Side-chain swaps in a nanobody designed against a Blautia DUF3848 protein

The target is a DUF3848 domain-containing protein from Blautia.

Target sequence: MGVKQDYLMRMINDIVRGLALVLTGKKEVRYELPQEQERTEEENLYARILEMADRGEINEAENILLGDFPENTPDYGIMVADFYQHLDEFDDDFLEEHDYSREEILEGLESLAEEYGLTES

Starting nanobody, numbered sequentially along the chain: EVQLVESGGGLVQPGGSLTLSCAASGSNFSDLIMAWYRQAPGKKRELVAGITTLGLAVYMDSVKGRFTISRDNAKNSVYLQMNSLRAEDTAVYYCAALDPDTYEFDYWGQGTLVTVSS

Modelled complex:
């Protein structure tokens, strides 16, 4: 059991680092929300999505981010990568309690990686 | 601490090919994300290609389809195969490794010069 979860976490981290390179050219891919009064409407929506995930509404938060987010949002790929990193910070028990899994984090990141051109070498 | 040594640079005609190599020592190479950067005179250093520990590769747009990054963990080495070289590829090429603790590219080689000239 611990070996499988260690492997999933290693794969997640590896993909996140690859995404950081392709999306930002840097070591990390995190989205920094401005102070509340300086946020765009898209940033306000993203902040609410993160609050939903923190409350355990993980699948709903994911569905809004992937399916209902405004088109042409600046740095959308960075937001999605940041979202999955946020989910990866939850422990396995919290994810399972809310009908989610670390495998689903990996699947989301794999889809994002494919979209942004990470390829097998 | 990680030490990186590049080799394989040189003078080549447009349309030619070169293979750059980077040998690593002093750490667990298989756990290092590796990259090639380049710097032309008067320009900022830029990412050319990167490769994750699991072998996923990324390329800057101008080199896609012409350059291939690869790694050989048994030899503690990373390679950059450069085909269809152009004058704008002229630069000093640097091998870099991401420090797994700081998540910074903290380890750099001294560079190898590639000159593409007719």
């Amino acid at each position: 059991m611990g070996v499988k979860q260690d492997y999933l976490m290693r794969m997640i981290n590896d993909i996140v680092r690859g995404l950081a390179l392709v999306l930002t050219g840097k070591k990390e891919v995190r989205y920094e929300l401005p102070q509340e009064q300086e946020r765009t409407e898209e940033e306000n929506l993203y902040a609410r999505i993160l609050e939903m995930a923190d409350r355990g509404e993980i699948n709903e938060a994911e569905n809004i981010l992937l399916g209902d987010f405004p088109e042409n949002t600046p740095d959308y790929g960075i937001m999605v990568a940041d979202f999955y990193q946020h989910l990866d910070e939850f422990d396995d028990d919290f994810l399972e309690e809310h009908d989610y899994s670390r495998e689903e984090i990996l699947e989301g990141l794999e889809s994002l990686a494919e979209e942004y051109g990470l390829t097998e070498s | 601490e990680v030490q990186l040594v590049e080799s394989g640079g040189g003078l080549v005609q447009p349309g030619g090919s070169l293979t750059l190599s980077c040998a690593a020592s002093g750490s667990n190479f298989s756990d290092l994300i590796m990259a090639w950067y380049r710097q032309a005179p008067g320009k900022k250093r830029e990412l050319v290609a990167g490769i994750t520990t699991l072998g996923l590769a990324v390329y800057m747009d101008s080199v896609k389809g012409r350059f291939t990054i690869s790694r050989d963990n048994a030899k503690n080495s990373v390679y950059l195969q450069m085909n269809s070289l152009r004058a704008e590829d002229t630069a000093v090429y640097y091998c870099a490794a991401l420090d797994p603790d700081t998540y910074e590219f903290d380890y750099w080689g001294q560079g190898t010069l590639v000159t593409v000239s007719s």

All structures here are models, and the binding effects estimated from them have not been tested by experiment.

The first step, I33D in CDR1, is predicted to strengthen binding. The nanobody's Ile33 only rests against target Arg17, whereas aspartate keeps that contact and adds a salt bridge. Nearby, nanobody Thr53 gains a hydrogen bond to the same arginine, while nanobody Tyr103 loses touch with it. The charge pairing appears to outweigh the cost of sitting near the negative target Asp14, and this variant becomes the parent for the next step.

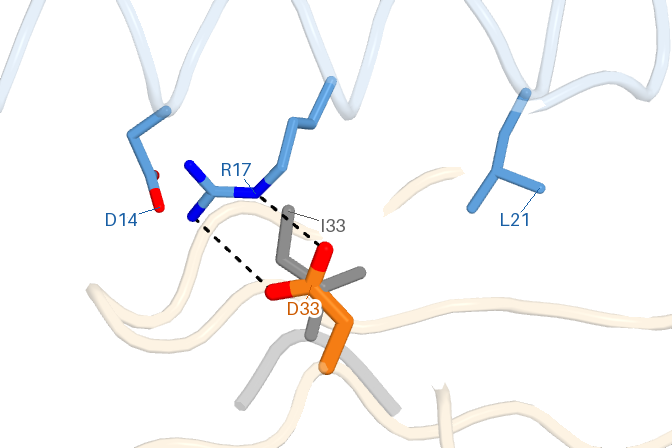
The I33D swap beside target Asp14, Arg17 and Leu21, with the old side chain in gray, the new one in orange and target residues in blue. These views use one predicted model apiece and draw its polar contacts as dashes; a bond that most other predictions lack is treated as absent in the text.

L54F, in CDR2, is predicted to weaken binding sharply. Leu54 lies against the target's helical Arg10, Met11 and Asp14, and its backbone hydrogen-bonds to Asp14. With phenylalanine, no reliable bound arrangement emerges, possibly because the larger, rigid ring cannot fit against the helix.

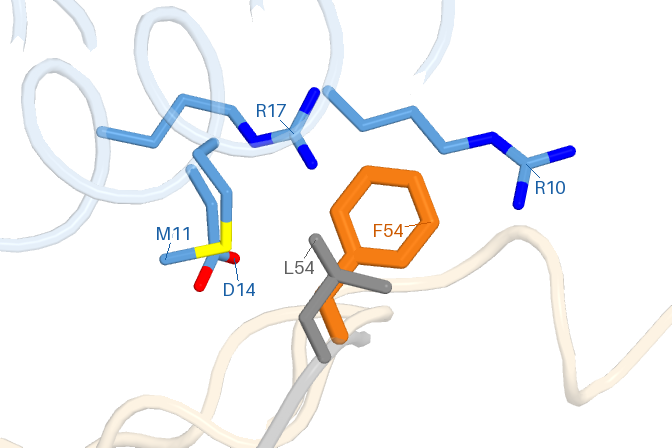
L54F next to target Arg10, Met11, Asp14 and Arg17.

I51P, also in CDR2, ranks far lower than the parent. Ile51 only grazes target Ser121, yet the variant cannot be placed on the target with confidence. Proline restricts the backbone and lacks an amide hydrogen, so it may distort the strand leading into the loop's contact residues.

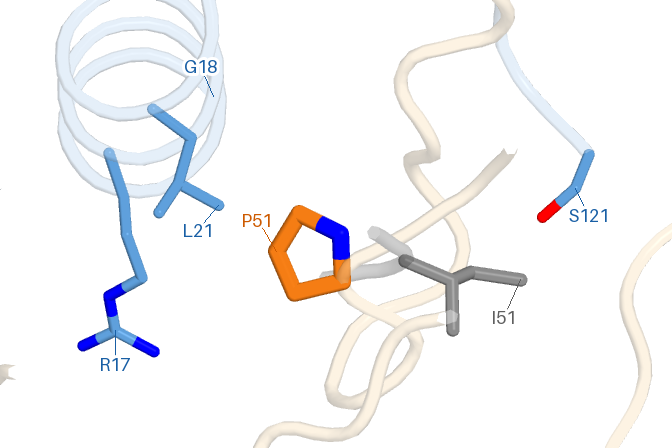
I51P with target Arg17, Gly18, Leu21 and Ser121.

L54D is predicted to impair binding severely. The modeled complex is uncertain, but the swap would remove leucine's nonpolar contact with target Met11 and put a negative charge beside target Asp14. Together with the phenylalanine result, this suggests that the site needs both the shape and the hydrophobicity of leucine.

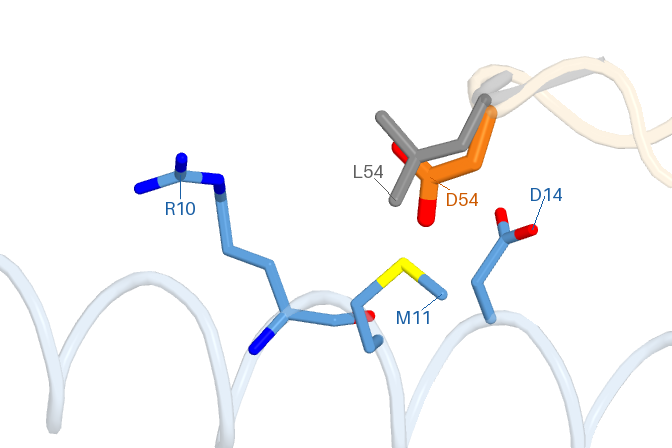
L54D laid onto the parent's pose, with target Arg10, Met11 and Asp14.

D33G ranks far lower. Glycine has no side chain to pack or pair with target Arg17, and the variant has no well-defined binding mode. Loss of the salt bridge is a likely cause, although added flexibility in CDR1 could contribute.

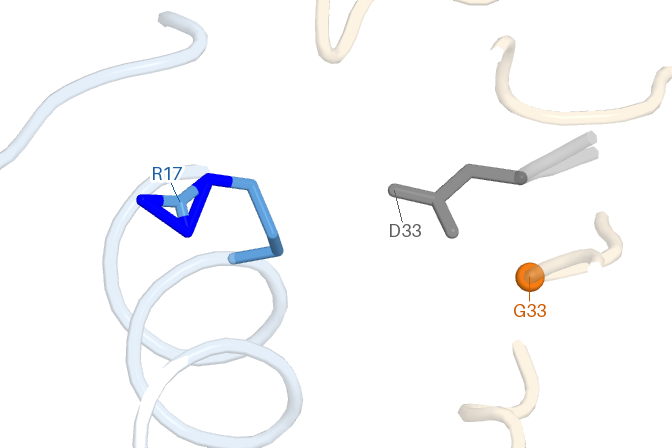
D33G beside target Arg17.

The CDR2 swap A57L is predicted to improve binding. Ala57 meets the target through a main-chain hydrogen bond with Thr119. Leucine preserves the bond and lays its side chain along the target's C-terminal Thr119, Glu120 and Ser121, while nanobody Leu56 gives up its contact with Thr119. Broader coverage of this tail plausibly explains the gain, and Leu57 joins Asp33 in the parent.

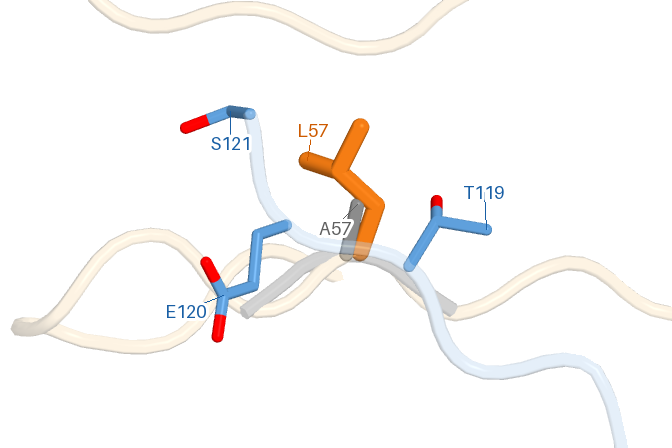
A57L alongside target Thr119, Glu120 and Ser121.

Y103L, in CDR3, leaves predicted binding essentially unchanged. Both tyrosine and leucine lean on target Lys27, so the aromatic ring and hydroxyl seem dispensable for that contact. The parent keeps Tyr103.

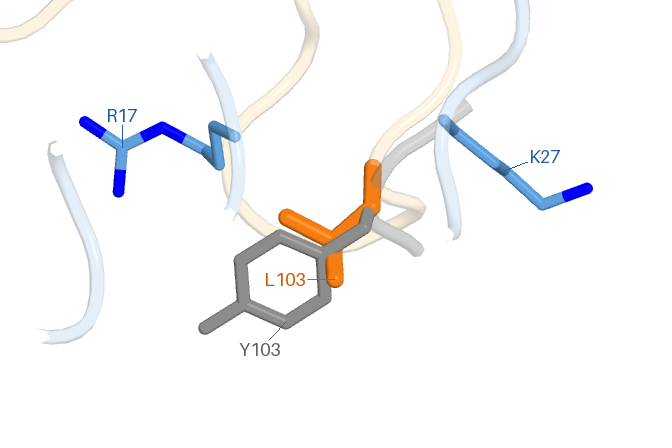
Y103L with target Arg17 and Lys27.

L56M, in CDR2, is predicted to weaken binding. Methionine touches the same target residues as leucine, Ile15 and Leu118, so the contacts alone do not explain the drop. Its flexible, unbranched chain may fit this hydrophobic patch less snugly.

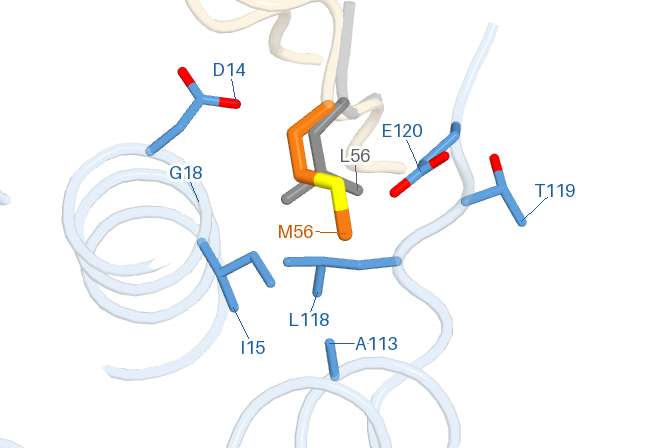
L56M among target residues including Ile15, Gly18, Ala113 and Leu118.

At the neighboring position, G55L ranks far lower. Gly55 makes two hydrogen bonds through its backbone to target Ser121, and leucine retains only the one between the main chains. A branched, nonpolar side chain may be poorly accommodated beside the target's polar last residue.

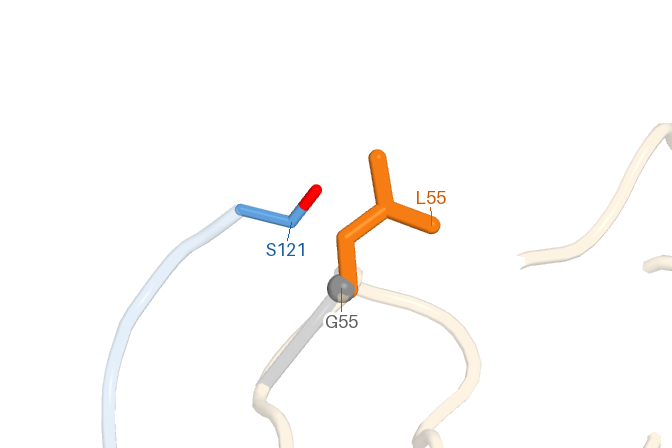
G55L beside target Ser121.

L57R is predicted to impair binding. Arginine keeps the main-chain bond to target Thr119 and still touches Ser121, but loses leucine's packing against Thr119 and Glu120. It forms no salt bridge with Glu120 despite their opposite charges. Nanobody Leu56 regains contact with target Thr119, apparently too little to compensate.

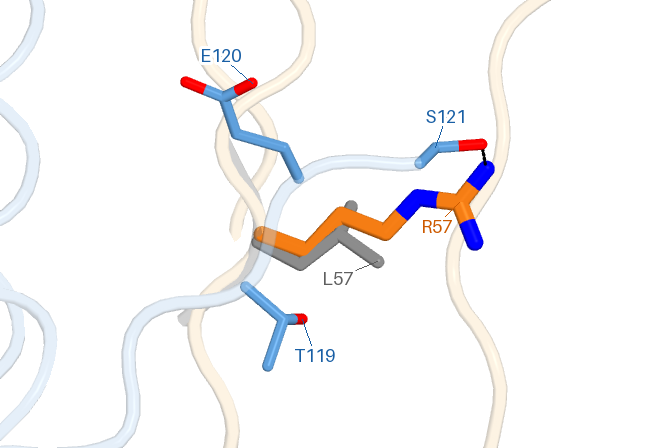
L57R alongside target Thr119, Glu120 and Ser121.

T102E, in CDR3, is predicted to strengthen binding greatly. Thr102 scarcely reaches target Lys27, whereas in the variant the backbones of nanobody Glu102, Asp99 and Phe105 all hydrogen-bond to that lysine. The glutamate itself makes no salt bridge, so its effect may be indirect, favoring a loop shape or a more negative environment that draws the lysine toward backbone carbonyls. Glu102 is carried forward with Asp33 and Leu57.

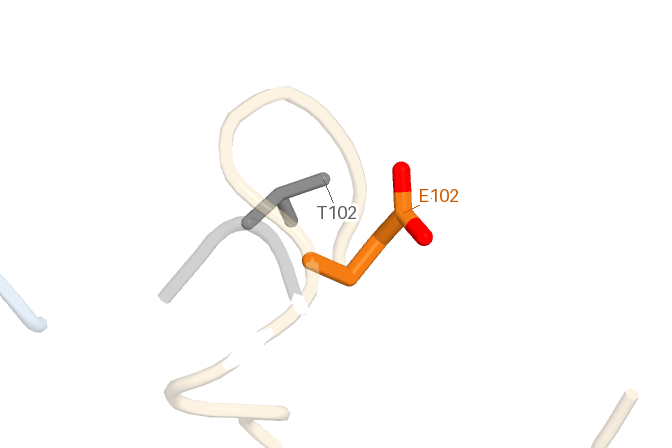
T102E, with no target residue near enough to be drawn.

L57A, which restores the starting residue, ranks lower than this new parent. The main-chain bond to target Thr119 survives, but side-chain contact with target Glu120 and Ser121 disappears. Farther away, nanobody Thr53 loses its backbone bond to target Asp14, and nanobody Asp106 no longer packs against target Lys27. The advantage of leucine thus persists after the change in CDR3.

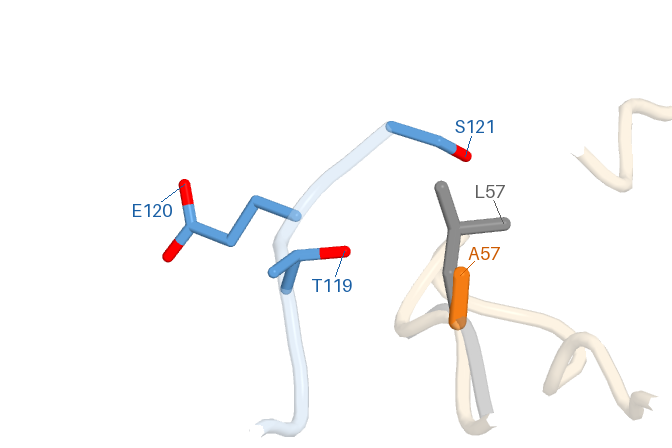
L57A with target Thr119, Glu120 and Ser121.

The next step, L56Q, is predicted to weaken binding. Glutamine stays against target Leu118 but loses Ile15, and nanobody Met60 parts from target Val22. A polar amide is probably a poor match for these aliphatic partners. Since methionine also falls short, shape seems to matter along with polarity.

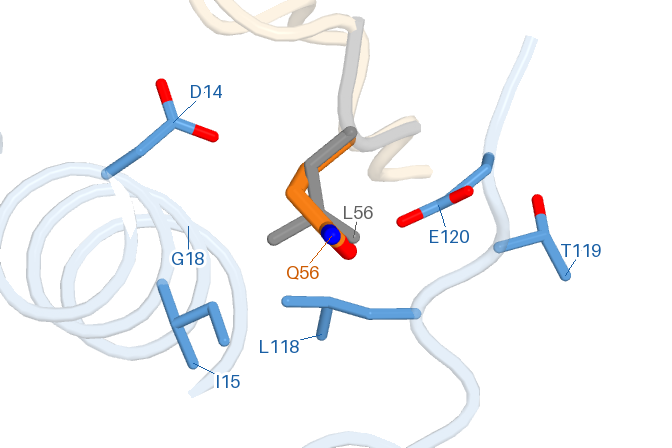
L56Q among target residues including Asp14, Ile15 and Leu118.

L98V, in CDR3, ranks lower. Leu98 spans target Leu21 and Lys27, while the shorter valine reaches only the lysine. The backbone bonds to Lys27 from nanobody Asp99, Glu102 and Phe105 vanish, and one from Tyr103 appears instead. Leucine may therefore help position the loop around the lysine.

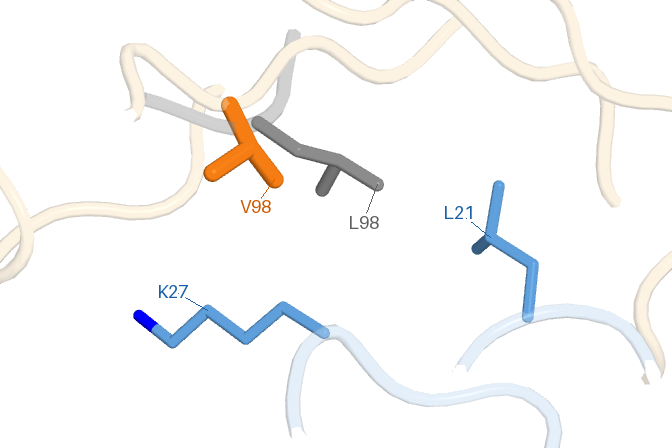
L98V with target Leu21 and Lys27.

The CDR2 swap V58L is predicted to impair binding severely. Val58 nestles among target Gly18, Leu21, Val22 and Leu118, of which leucine contacts only Leu21 and Leu118. In the nanobody framework, Tyr37 and Leu47 lose their hold on target Gly25, and Met60 loses target Val22. The space over the helix seems too shallow for an extra carbon, which may push the adjoining framework away.

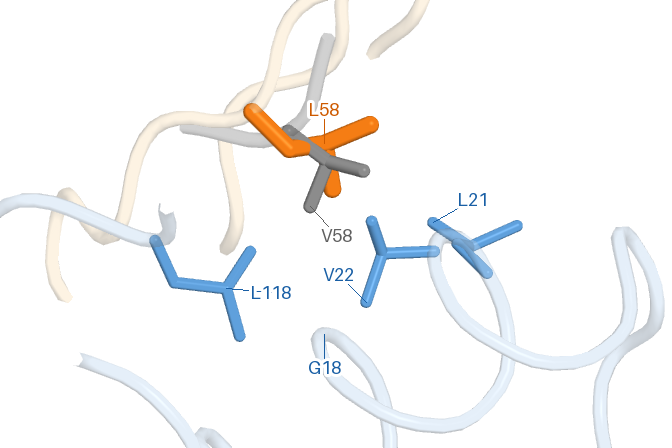
V58L among target Gly18, Leu21, Val22 and Leu118.

With D106Q, in CDR3, binding is predicted to weaken. Asp106 lies against target Lys27 and forms a salt bridge with it, whereas neutral glutamine makes no lasting contact with the target. The backbone bond from nanobody Phe105 to the lysine also goes, suggesting that the charge helps hold Lys27 in place.

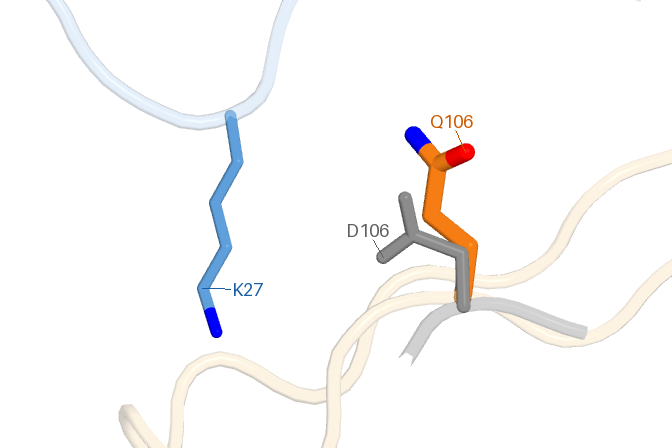
D106Q beside target Lys27.

G55Q ranks about level with the parent, which keeps its glycine. Glutamine preserves the main-chain pairing with target Ser121 and replaces glycine's other backbone bond with one from its side chain. The position can evidently accept a larger residue, and leucine's inability to supply that replacement bond may explain its much lower rank.

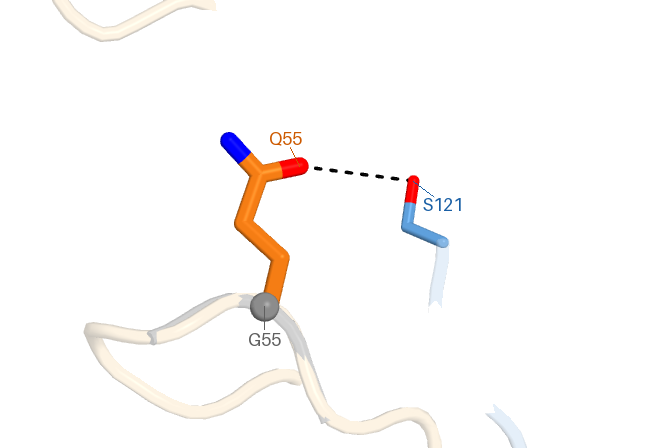
G55Q next to target Ser121.

D33K is predicted to weaken binding drastically. The swap removes the salt bridge to target Arg17 and would set two positive charges side by side, and no dependable model of the complex results. Although lysine could in principle pair with target Asp14, the variants at this position point to Arg17 as the more important partner.

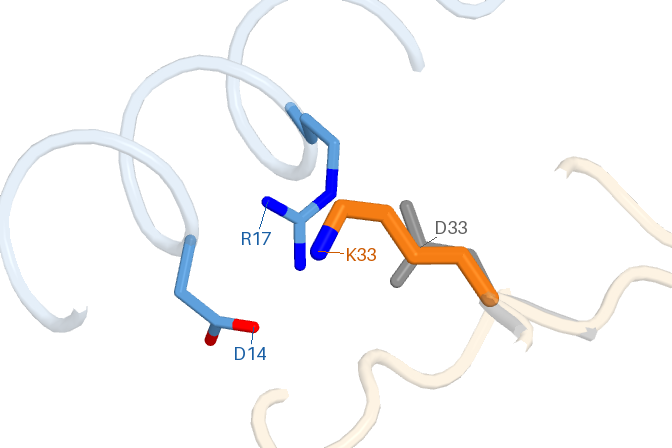
D33K laid onto the parent's pose, with target Asp14 and Arg17.

The best design of the series combines I33D, A57L and T102E. It ranks far higher than the starting nanobody, and its interface is modeled with confidence.

Final sequence: EVQLVESGGGLVQPGGSLTLSCAASGSNFSDLDMAWYRQAPGKKRELVAGITTLGLLVYMDSVKGRFTISRDNAKNSVYLQMNSLRAEDTAVYYCAALDPDEYEFDYWGQGTLVTVSS

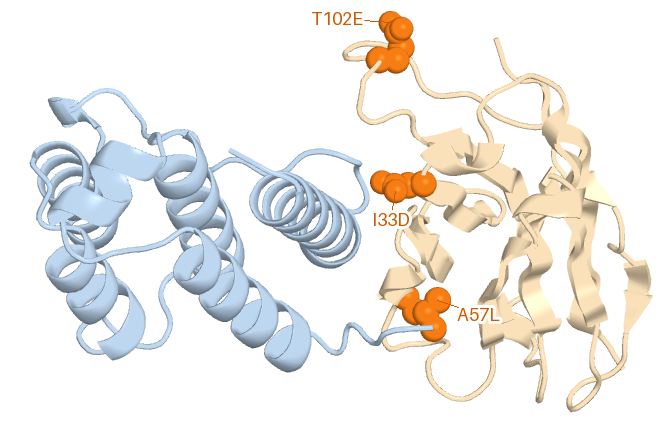
The final complex, with the target in pale blue, the nanobody in pale orange and the side chains changed by I33D, A57L and T102E as orange spheres.

The predictions favor a binder that complements two positive charges on this target, Arg17 and Lys27. Arg17 is best met by an aspartate at nanobody position 33. Lys27 is best held by CDR3 backbone hydrogen bonds and a salt bridge from Asp106, an arrangement seen with glutamate at 102 and leucine at 98. Position 103 appears more tolerant, although leucine is compared with tyrosine there only before T102E.

In CDR2, the models favor closely sized aliphatic side chains: Leu54 against target Arg10 and Met11, Leu56 against target Ile15 and Leu118, Leu57 along the target's tail, and the small Val58 over target Gly18 and Val22. Around them, nanobody Thr52 and Thr53 hydrogen-bond to target Asp14, and the backbone at 55 and 57 pairs with the tail, with glycine or glutamine acceptable at 55.

The predictions argue most strongly against glycine or lysine at 33, proline at 51, phenylalanine or aspartate at 54, and leucine at 55 or 58. Replacing the leucines at 56, 57 and 98 or neutralizing Asp106 carries a smaller but clear predicted cost.